Student: The target is the bacterial ferric uptake regulation protein: MITHKEERRIFERFLQKRQFKNSRKRDLIVDVFLSLHEHMTSEDIYQLVKQKDSSIGYTTVYRTLKLLCESGLCVELKFDDGVTRYEHLYNHPHHDHLICVECSTCIEFCRPEIEAMQNEIFEKYNFLPHHHKLELYGVCPKCRGSK

The starting binder is: RDFLGNLELAQEILLRIMRDFFGDEDYFEIFRRLLYEQTRDLEDFGRFFRNNFDEDTRRELRDSEFFRDMYDYFHYN

The predicted pose of the binder on its target:
Amino acid sequence: MITHKEERRIFERFLQKRQFKNSRKRDLIVDVFLSLHEHMTSEDIYQLVKQKDSSIGYTTVYRTLKLLCESGLCVELKFDDGVTRYEHLYNHPHHDHLICVECSTCIEFCRPEIEAMQNEIFEKYNFLPHHHKLELYGVCPKCRGSK
Amino acid sequence: RDFLGNLELAQEILLRIMRDFFGDEDYFEIFRRLLYEQTRDLEDFGRFFRNNFDEDTRRELRDSEFFRDMYDYFHYN
Repeated sequence: MITHKEERRIFERFLQKRQFKNSRKRDLIVDVFLSLHEHMTSEDIYQLVKQKDSSIGYTTVYRTLKLLCESGLCVELKFDDGVTRYEHLYNHPHHDHLICVECSTCIEFCRPEIEAMQNEIFEKYNFLPHHHKLELYGVCPKCRGSK
Repeated sequence: RDFLGNLELAQEILLRIMRDFFGDEDYFEIFRRLLYEQTRDLEDFGRFFRNNFDEDTRRELRDSEFFRDMYDYFHYN
């Protein structure tokens, strides 16, 4: 079982700096989020959380997801179907993103060569890897054709 | 205090308070839909309120007198 110890420590430290009190409900939301293997909407995550504890409301889920994004553990992405989803950032297999500057459509991609180069940089400068964001911005084929 | 005997008024006031809480209209509309789906009477409204608003949220919204009155009533009654 993957415990996500490092992610939890990062989030706990972030919360301490902002003087948040301990919250069982927030911990449950974090557990659900860290267990995800794919990106999901805020409402999808809410429904999973509600199955485990029906006393947790959507507002609490929404706020926790925003805190996770602010802490660097999560990214909020708008996909080509127009729907916004949340994805793991830290130490989690994920795709990088290609984003249209005109319509905001997000296309996922993964190039192992880019990941290897990023790891070489961490090693060269003796950094302990935390996470990365790679977003490429351009104009998608649909928007290019609308001229 | 006016909200104590009227579900529709309580719902309306809460939606006004929450309109700018969400950073995107899509999130507010999800909240609005859930509010109407999950609150059929004031007992349901109280449960919904307690589930959605904790001490952290209270600190975010503490400057609204109506929110403070709702929070105190539904968390201490």

Tutor: Every structure and binding outcome here comes from computation, and none is measured.

Student: The first variant has M18→K, Y27→W, F53→W and T57→H. Binder Y27 rests against target Y62 and hydrogen-bonds to E76 and Y86. F53 touches target T59, which M18 and T57 graze. Give me a call: keep, cut, or indifferent?

Tutor: Cut; predicted binding worsens sharply. No reliable bound arrangement emerges, so contacts can't tell us which swap is responsible.

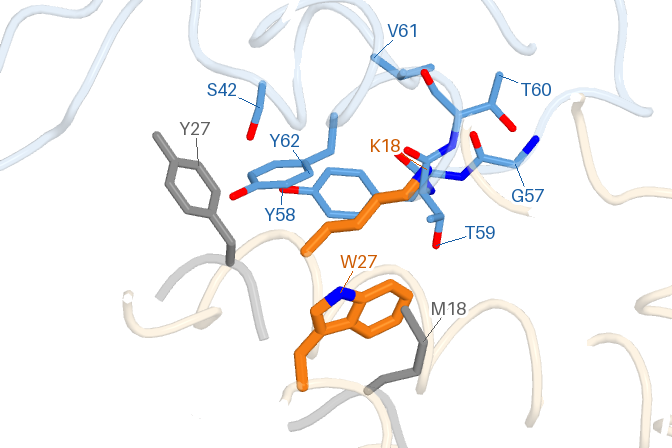
Y27→W and M18→K overlaid on the earlier pose near target T59 and Y62, with old side chains gray, new ones orange and target residues blue. Throughout, dashed lines are the polar contacts of just the one model drawn; some don't hold up in repeat predictions, and the text doesn't count them.

Student: Next come Y27→F, I30→N, L34→F and E60→R. Y27 meets target Y62, I30 touches target E43 and Y58, L34 touches target Y46 and Y58, and E60 pairs with target R63. Is this bad news for binding?

Tutor: Yes, predicted binding suffers badly, and the binder's placement is uncertain. Facing one arginine with another may contribute, but no swap is isolated.

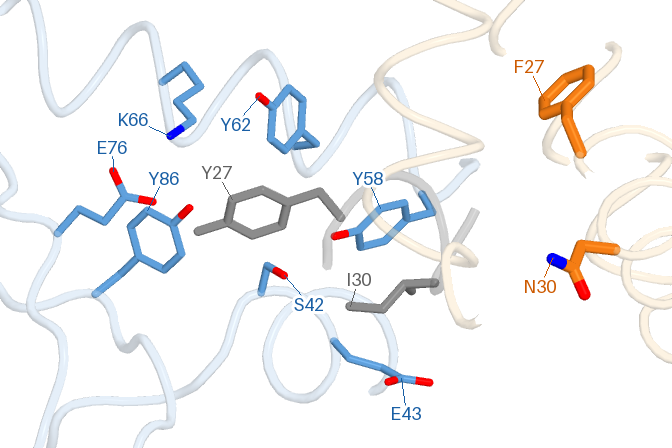
Y27→F and I30→N overlaid on the earlier pose near target E43, Y58 and Y62.

Student: Does E60→P alone, replacing the helix 4 glutamate that forms a salt bridge with target R63, weaken the interaction?

Tutor: No, the modelled interaction tightens, making this the current lead. P60 has no lasting target contact, but binder T57 now meets target T60 and R63, and binder R59 reaches target F20. Proline may reshape the helix enough for its neighbors to repay the lost bridge.

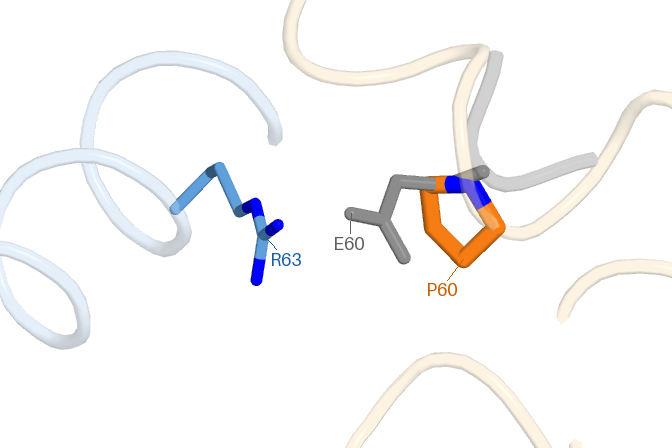
E60→P beside target R63.

Student: Binder N51, in helix 3, touches target S55 and hydrogen-bonds to the backbone at S54 and G57. Does N51→L make a better binder?

Tutor: No, a much worse one by prediction. Leucine keeps the S55 contact and the backbone bond to G57 but loses the S54 bond, and binder T57 leaves target R63. A greasy side chain probably suits this polar loop poorly.

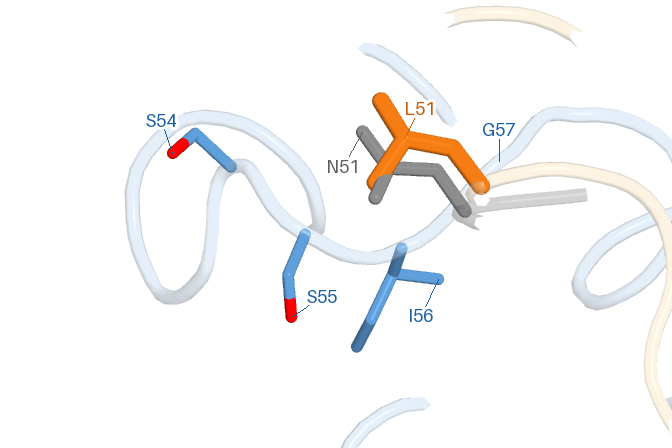
N51→L beside target S54, S55 and G57.

Student: Verdict on N51→S, replacing the same asparagine against that target loop?

Tutor: Neutral in the predictions, so the current lead stays. Serine gives up target S54 and S55, while its backbone bonds to G57 and now T60. The S54 bond therefore looks dispensable, at least with a small polar replacement.

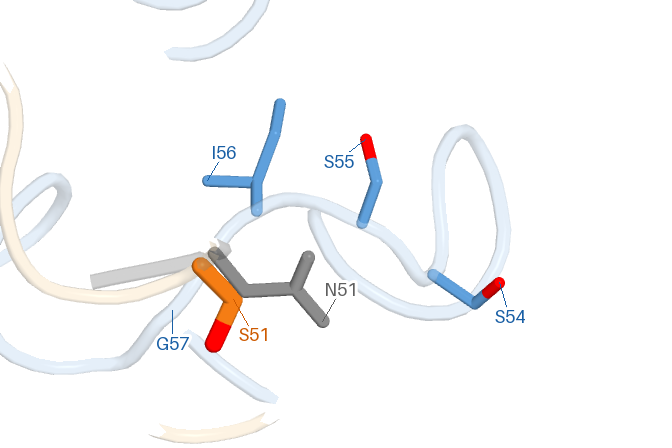
N51→S beside the target loop from S54 to G57.

Student: Binder D54, in the loop before helix 4, only brushes target T60. Your call on D54→F: keep, cut, or indifferent?

Tutor: Cut; computed binding worsens. F54 finds no steady partner. Binder F31 and N52 gain contacts with target T59, and binder E55 with target K25, but helix 4 loses its hold on target F20 and T60. The ring may shift the loop without finding anywhere to bury itself.

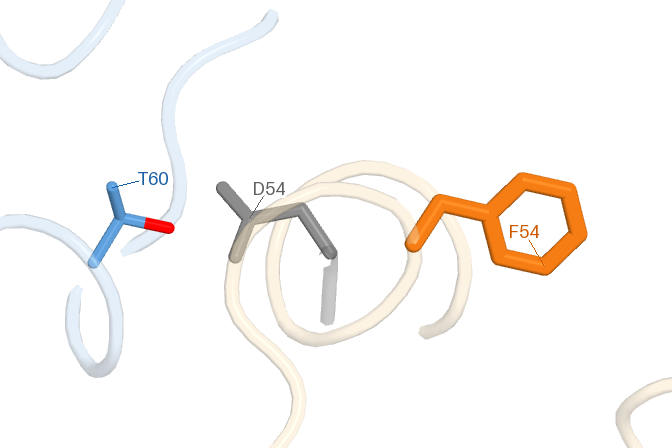
D54→F near target T60.

Student: Back to N51, which lies along target S54, S55 and G57. Real talk, is N51→H bad news for binding?

Tutor: No, the prediction is neutral news, and the swap isn't adopted. Histidine keeps target S55 and G57, loses S54 and adds a backbone bond to T60, while binder D26 bonds to target T84. Since a polar ring fits, leucine's problem is probably more than bulk.

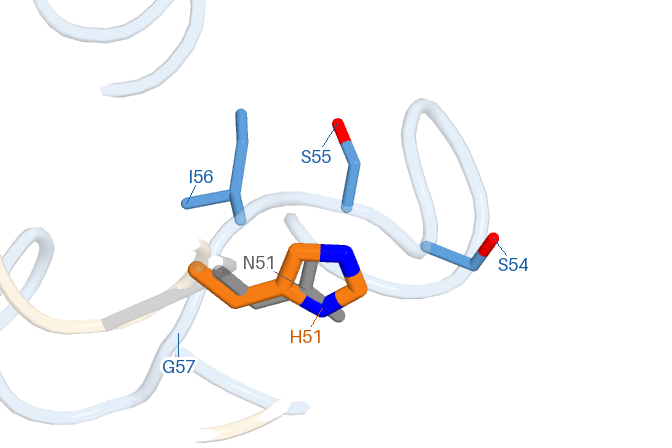
N51→H beside target S54, S55 and G57.

Student: Now I13→K, Y27→A, N51→D and T57→F. I13 has no regular partner, Y27 meets target Y62, E76 and Y86, N51 lines the same loop, and T57 touches target T59, T60 and R63. Do these weaken the interaction?

Tutor: No, the predicted interaction is essentially unaffected, and the current lead stands. A27 keeps only target Y62, D51 loses the S54 bond, and F57 keeps threonine's partners. Binder D26 and F31 gain target T84 and Y58 respectively, but binder R59 loses target F20 and binder D24 nears the like-charged target E76. Gains and losses may cancel.

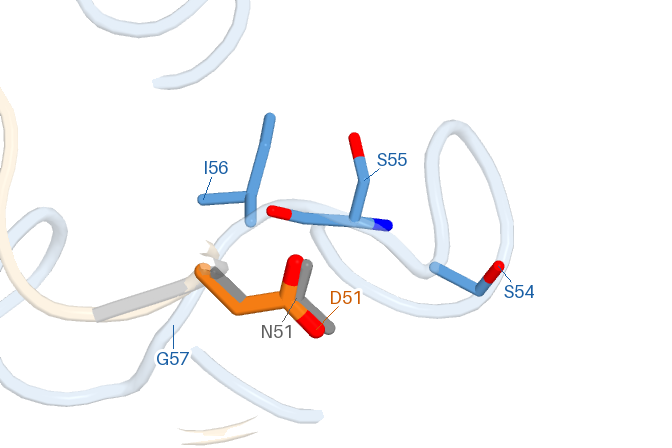
N51→D beside target S54, S55 and G57.

Student: Binder F22 lies against target Y58 and Y62, L34 touches target Y46 and Y58, Q38 hydrogen-bonds to that Y46, and D54 grazes target T60. Do F22→L, L34→M, Q38→G and D54→Y make a better binder?

Tutor: No, a far worse one is predicted, with no dependable docking. Three swaps alter partners of the target's tyrosines, and glycine can loosen a helix, but their effects can't be separated.

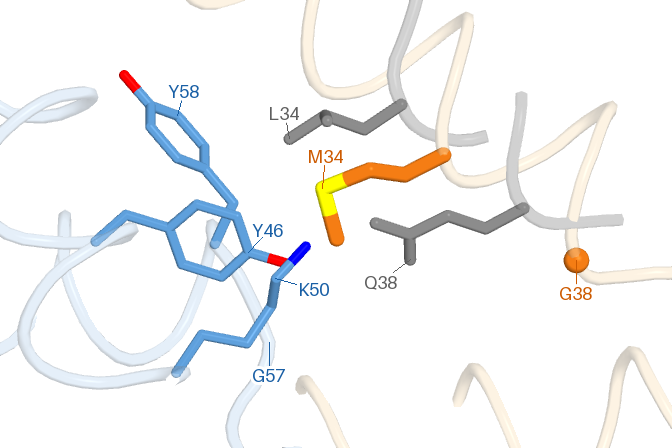
L34→M and Q38→G near target Y46, K50 and Y58.

Student: Verdict on E8→D, Y27→A, P60→E and F66→D? Of the old residues, only Y27 steadily contacts the target, at Y62, E76 and Y86.

Tutor: Beneficial by prediction, and this becomes the current lead. A27 still touches target Y62 but loses both hydrogen bonds, and E60 restores the bridge to target R63. Binder F21 gains R63 too, and binder F31 gains target Y58. Binder D56, T57 and R59 lose target R26, T60 and F20 respectively. Alanine may let helix 2 settle closer, but it also appeared in a neutral variant, so no single swap earns the credit.

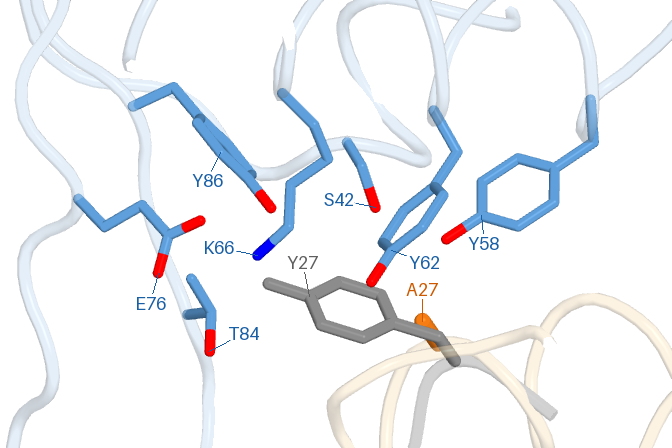
Y27→A near target Y58, Y62, E76 and Y86.

Student: Next are M18→S, F22→L, D26→Q and E60→D. M18 skims target T59, F22 meets target Y58 and Y62, D26 bonds to target T84's backbone, and E60 pairs with target R63. Keep, cut, or indifferent?

Tutor: Cut; expected binding falls steeply, and the complex is too uncertain to read. Leucine may cover the tyrosines less well than a ring, and aspartate may fall short of R63.

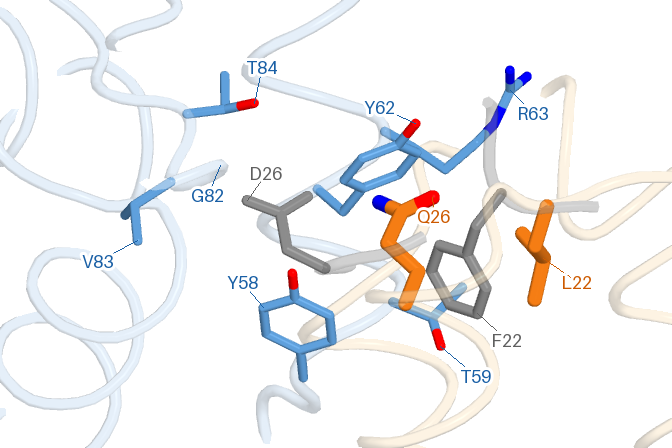
F22→L and D26→Q overlaid on the earlier pose near target Y58, Y62 and T84.

Student: Binder N52 hydrogen-bonds to target Y58 and T59, F53 touches that T59, I30 meets target E43 and Y58, and Q38 bonds to target Y46. Are I30→L, Q38→D, N52→V and F53→M bad news?

Tutor: Yes, modelled binding suffers greatly, with no trustworthy placement. Valine cannot make asparagine's side-chain hydrogen bonds, which is one plausible cause among four swaps.

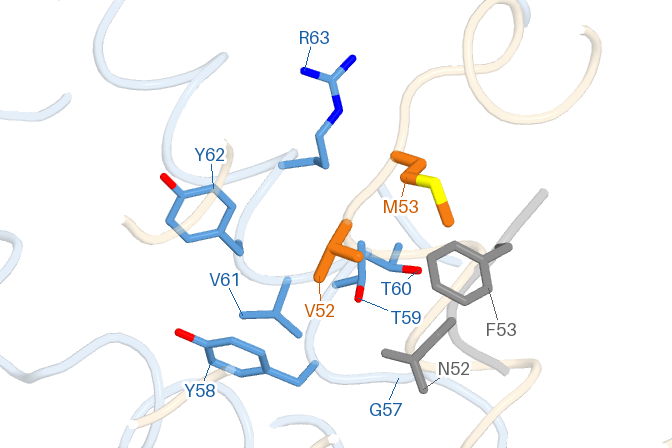
N52→V and F53→M overlaid on the earlier pose near target G57, Y58 and T59.

Student: Do A27→G, R33→M, R50→M and N52→E weaken the interaction? A27 touches target Y62, R33 bridges to target E43, R50 grazes target K25, and N52 holds target G57 through T59.

Tutor: Yes, the predicted interaction weakens greatly. G27 only skims the tyrosines, M33 loses the bridge, and M50 has no steady partner. E52 keeps asparagine's contacts and binder D24 bonds to target Y62, but binder N51 leaves its loop and binder F21 leaves target R63. The lost charge pair and displaced neighbors may both matter.

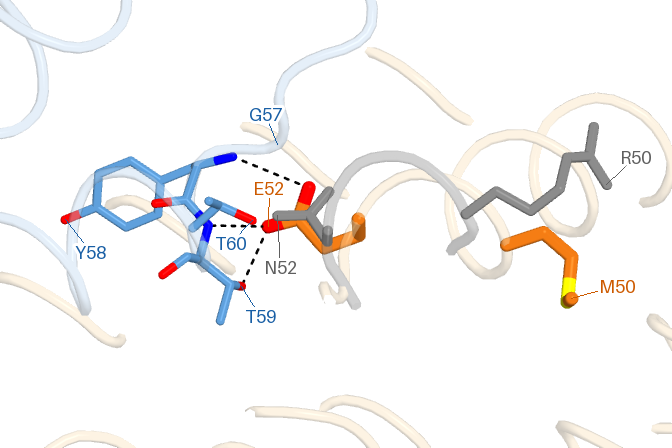
N52→E and R50→M near target G57, Y58, T59 and T60.

Student: Binder F22, L34 and Q38 together cover target Y46, Y58 and Y62, and E60 pairs with target R63. Do F22→W, L34→I, Q38→W and E60→D make a better binder?

Tutor: No, a much worse one in the predictions, without a clear binding mode. Two tryptophans might crowd the tyrosines, though there are no contacts to confirm it.

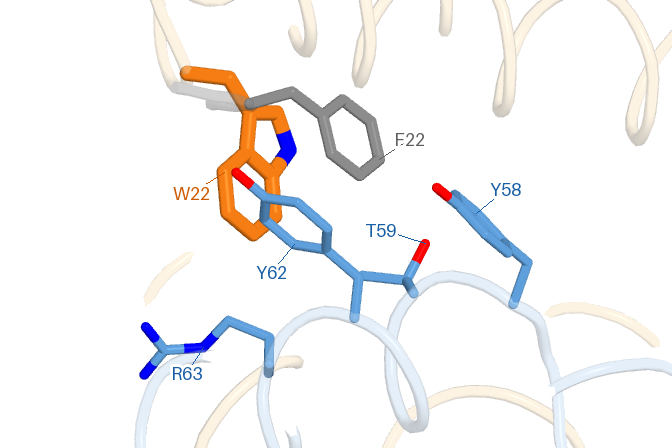
F22→W overlaid on the earlier pose near target Y58 and Y62.

Student: Verdict on F21→K, I30→V, D56→E and E60→I? F21 touches target T59 and R63, I30 meets target E43 and Y58, D56 rests on target F20, and E60 bridges to R63.

Tutor: Strongly detrimental to predicted binding, leaving the pose unresolved. Adding a positive charge near target R63 while removing its acidic partner could be costly, as could trimming I30.

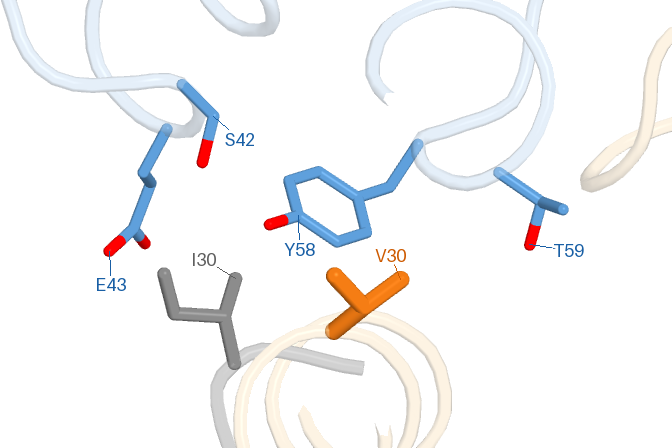
I30→V overlaid on the earlier pose near target E43 and Y58.

Student: Binder F31, in helix 2, leans against target Y58. Give me a call on F31→L alone.

Tutor: Cut; computed binding worsens drastically, and no convincing complex forms. Here one swap is responsible. Leucine is still hydrophobic, so the ring's size and flat shape probably matter, either against Y58 or in supporting the binder's fold.

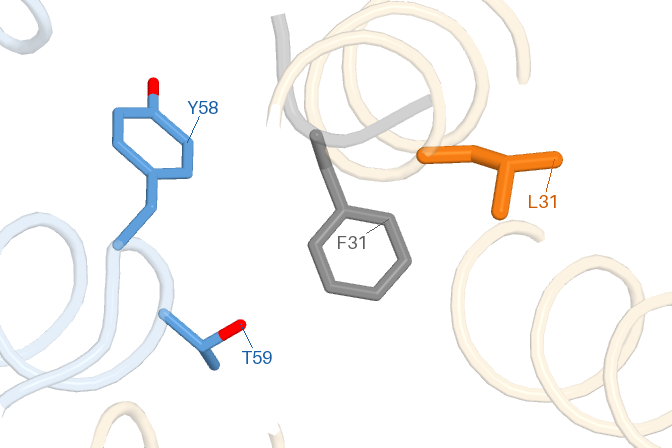
F31→L overlaid on the earlier pose near target Y58 and T59.

Student: Real talk, is F31→Y, at that same contact with target Y58, bad news?

Tutor: Yes, predicted binding suffers severely, again with no settled placement. Tyrosine adds only a hydroxyl, which suggests a snug, nonpolar space with no room or partner for it.

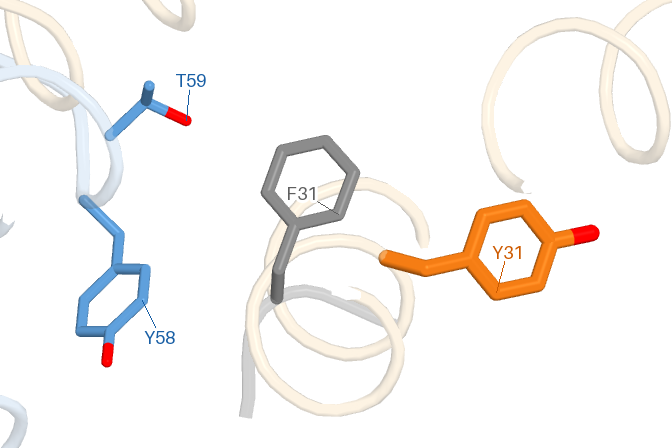
F31→Y overlaid on the earlier pose near target Y58 and T59.

Student: Binder D24 brushes target Y62, K66 and T84, N51 meets target S55 and G57, F53 touches target T59, and E60 pairs with target R63. Do D24→T, N51→T, F53→H and E60→Y weaken the interaction?

Tutor: Yes, the modelled interaction is far weaker, and its geometry is unreliable. A more polar ring at 53 or a branched side chain at 51 might fit poorly, but the cause is unresolved.

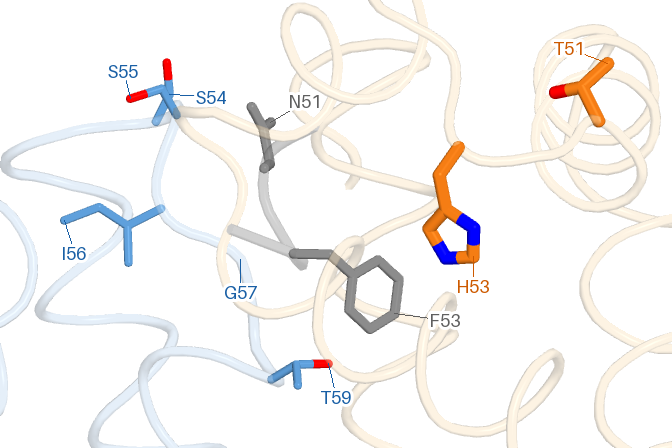
N51→T and F53→H overlaid on the earlier pose near target S55, G57 and T59.

Student: Do D24→K, D26→K, R33→E and L34→Y make a better binder? D24 sits near target K66, D26 bonds to target T84, R33 pairs with target E43, and L34 touches target Y46 and Y58.

Tutor: No, a far worse one is predicted, with no credible docking. The charge reversals could repel K66 and E43, although the larger residue at 34 may also contribute.

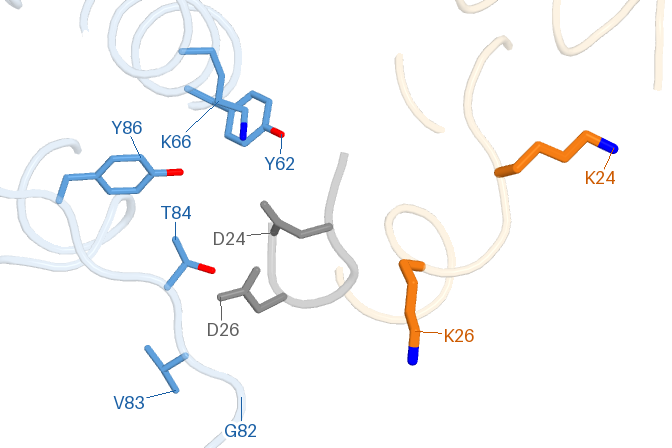
D24→K and D26→K overlaid on the earlier pose near target Y62, K66 and T84.

Student: Which design comes out best overall?

Tutor: The current lead, predicted to bind far better than the start. It carries E8→D, Y27→A and F66→D, with position 60 back to glutamate: RDFLGNLDLAQEILLRIMRDFFGDEDAFEIFRRLLYEQTRDLEDFGRFFRNNFDEDTRRELRDSEDFRDMYDYFHYN

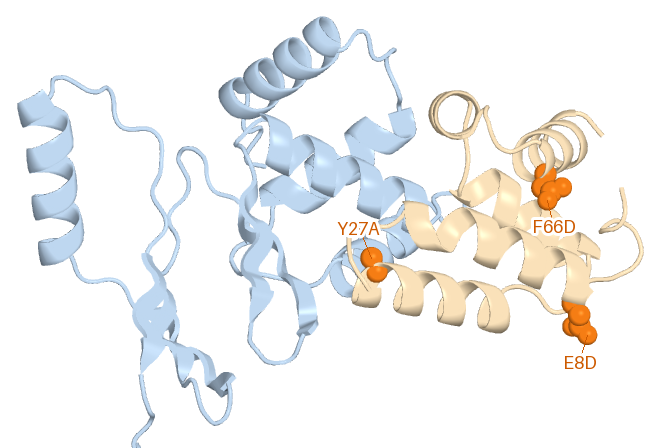
The final complex, with the target pale blue, the binder pale orange and side chains that differ from the start as orange spheres.

Student: So what does this target want from a binder?

Tutor: The predictions favor closely fitted nonpolar side chains against target Y46, Y58 and Y62, supplied by binder F22, A27, I30, F31 and L34. Phenylalanine at 31 has the most direct support. Binder F21 and F53 add rings against target T59.

Around that patch, the favored design uses polar partners: binder N52 bonds to target Y58 and T59, Q38 to target Y46, and D26 to target T84. Binder R33 pairs with target E43, and binder E60 with target R63, though proline also serves at 60 in one background. Position 51 accepts asparagine, serine or histidine.

The predictions argue against leucine or tyrosine at 31, leucine at 51 and phenylalanine at 54. They also disfavor reversing interface charges or replacing several tyrosine-facing residues at once, though that evidence comes only from combined swaps.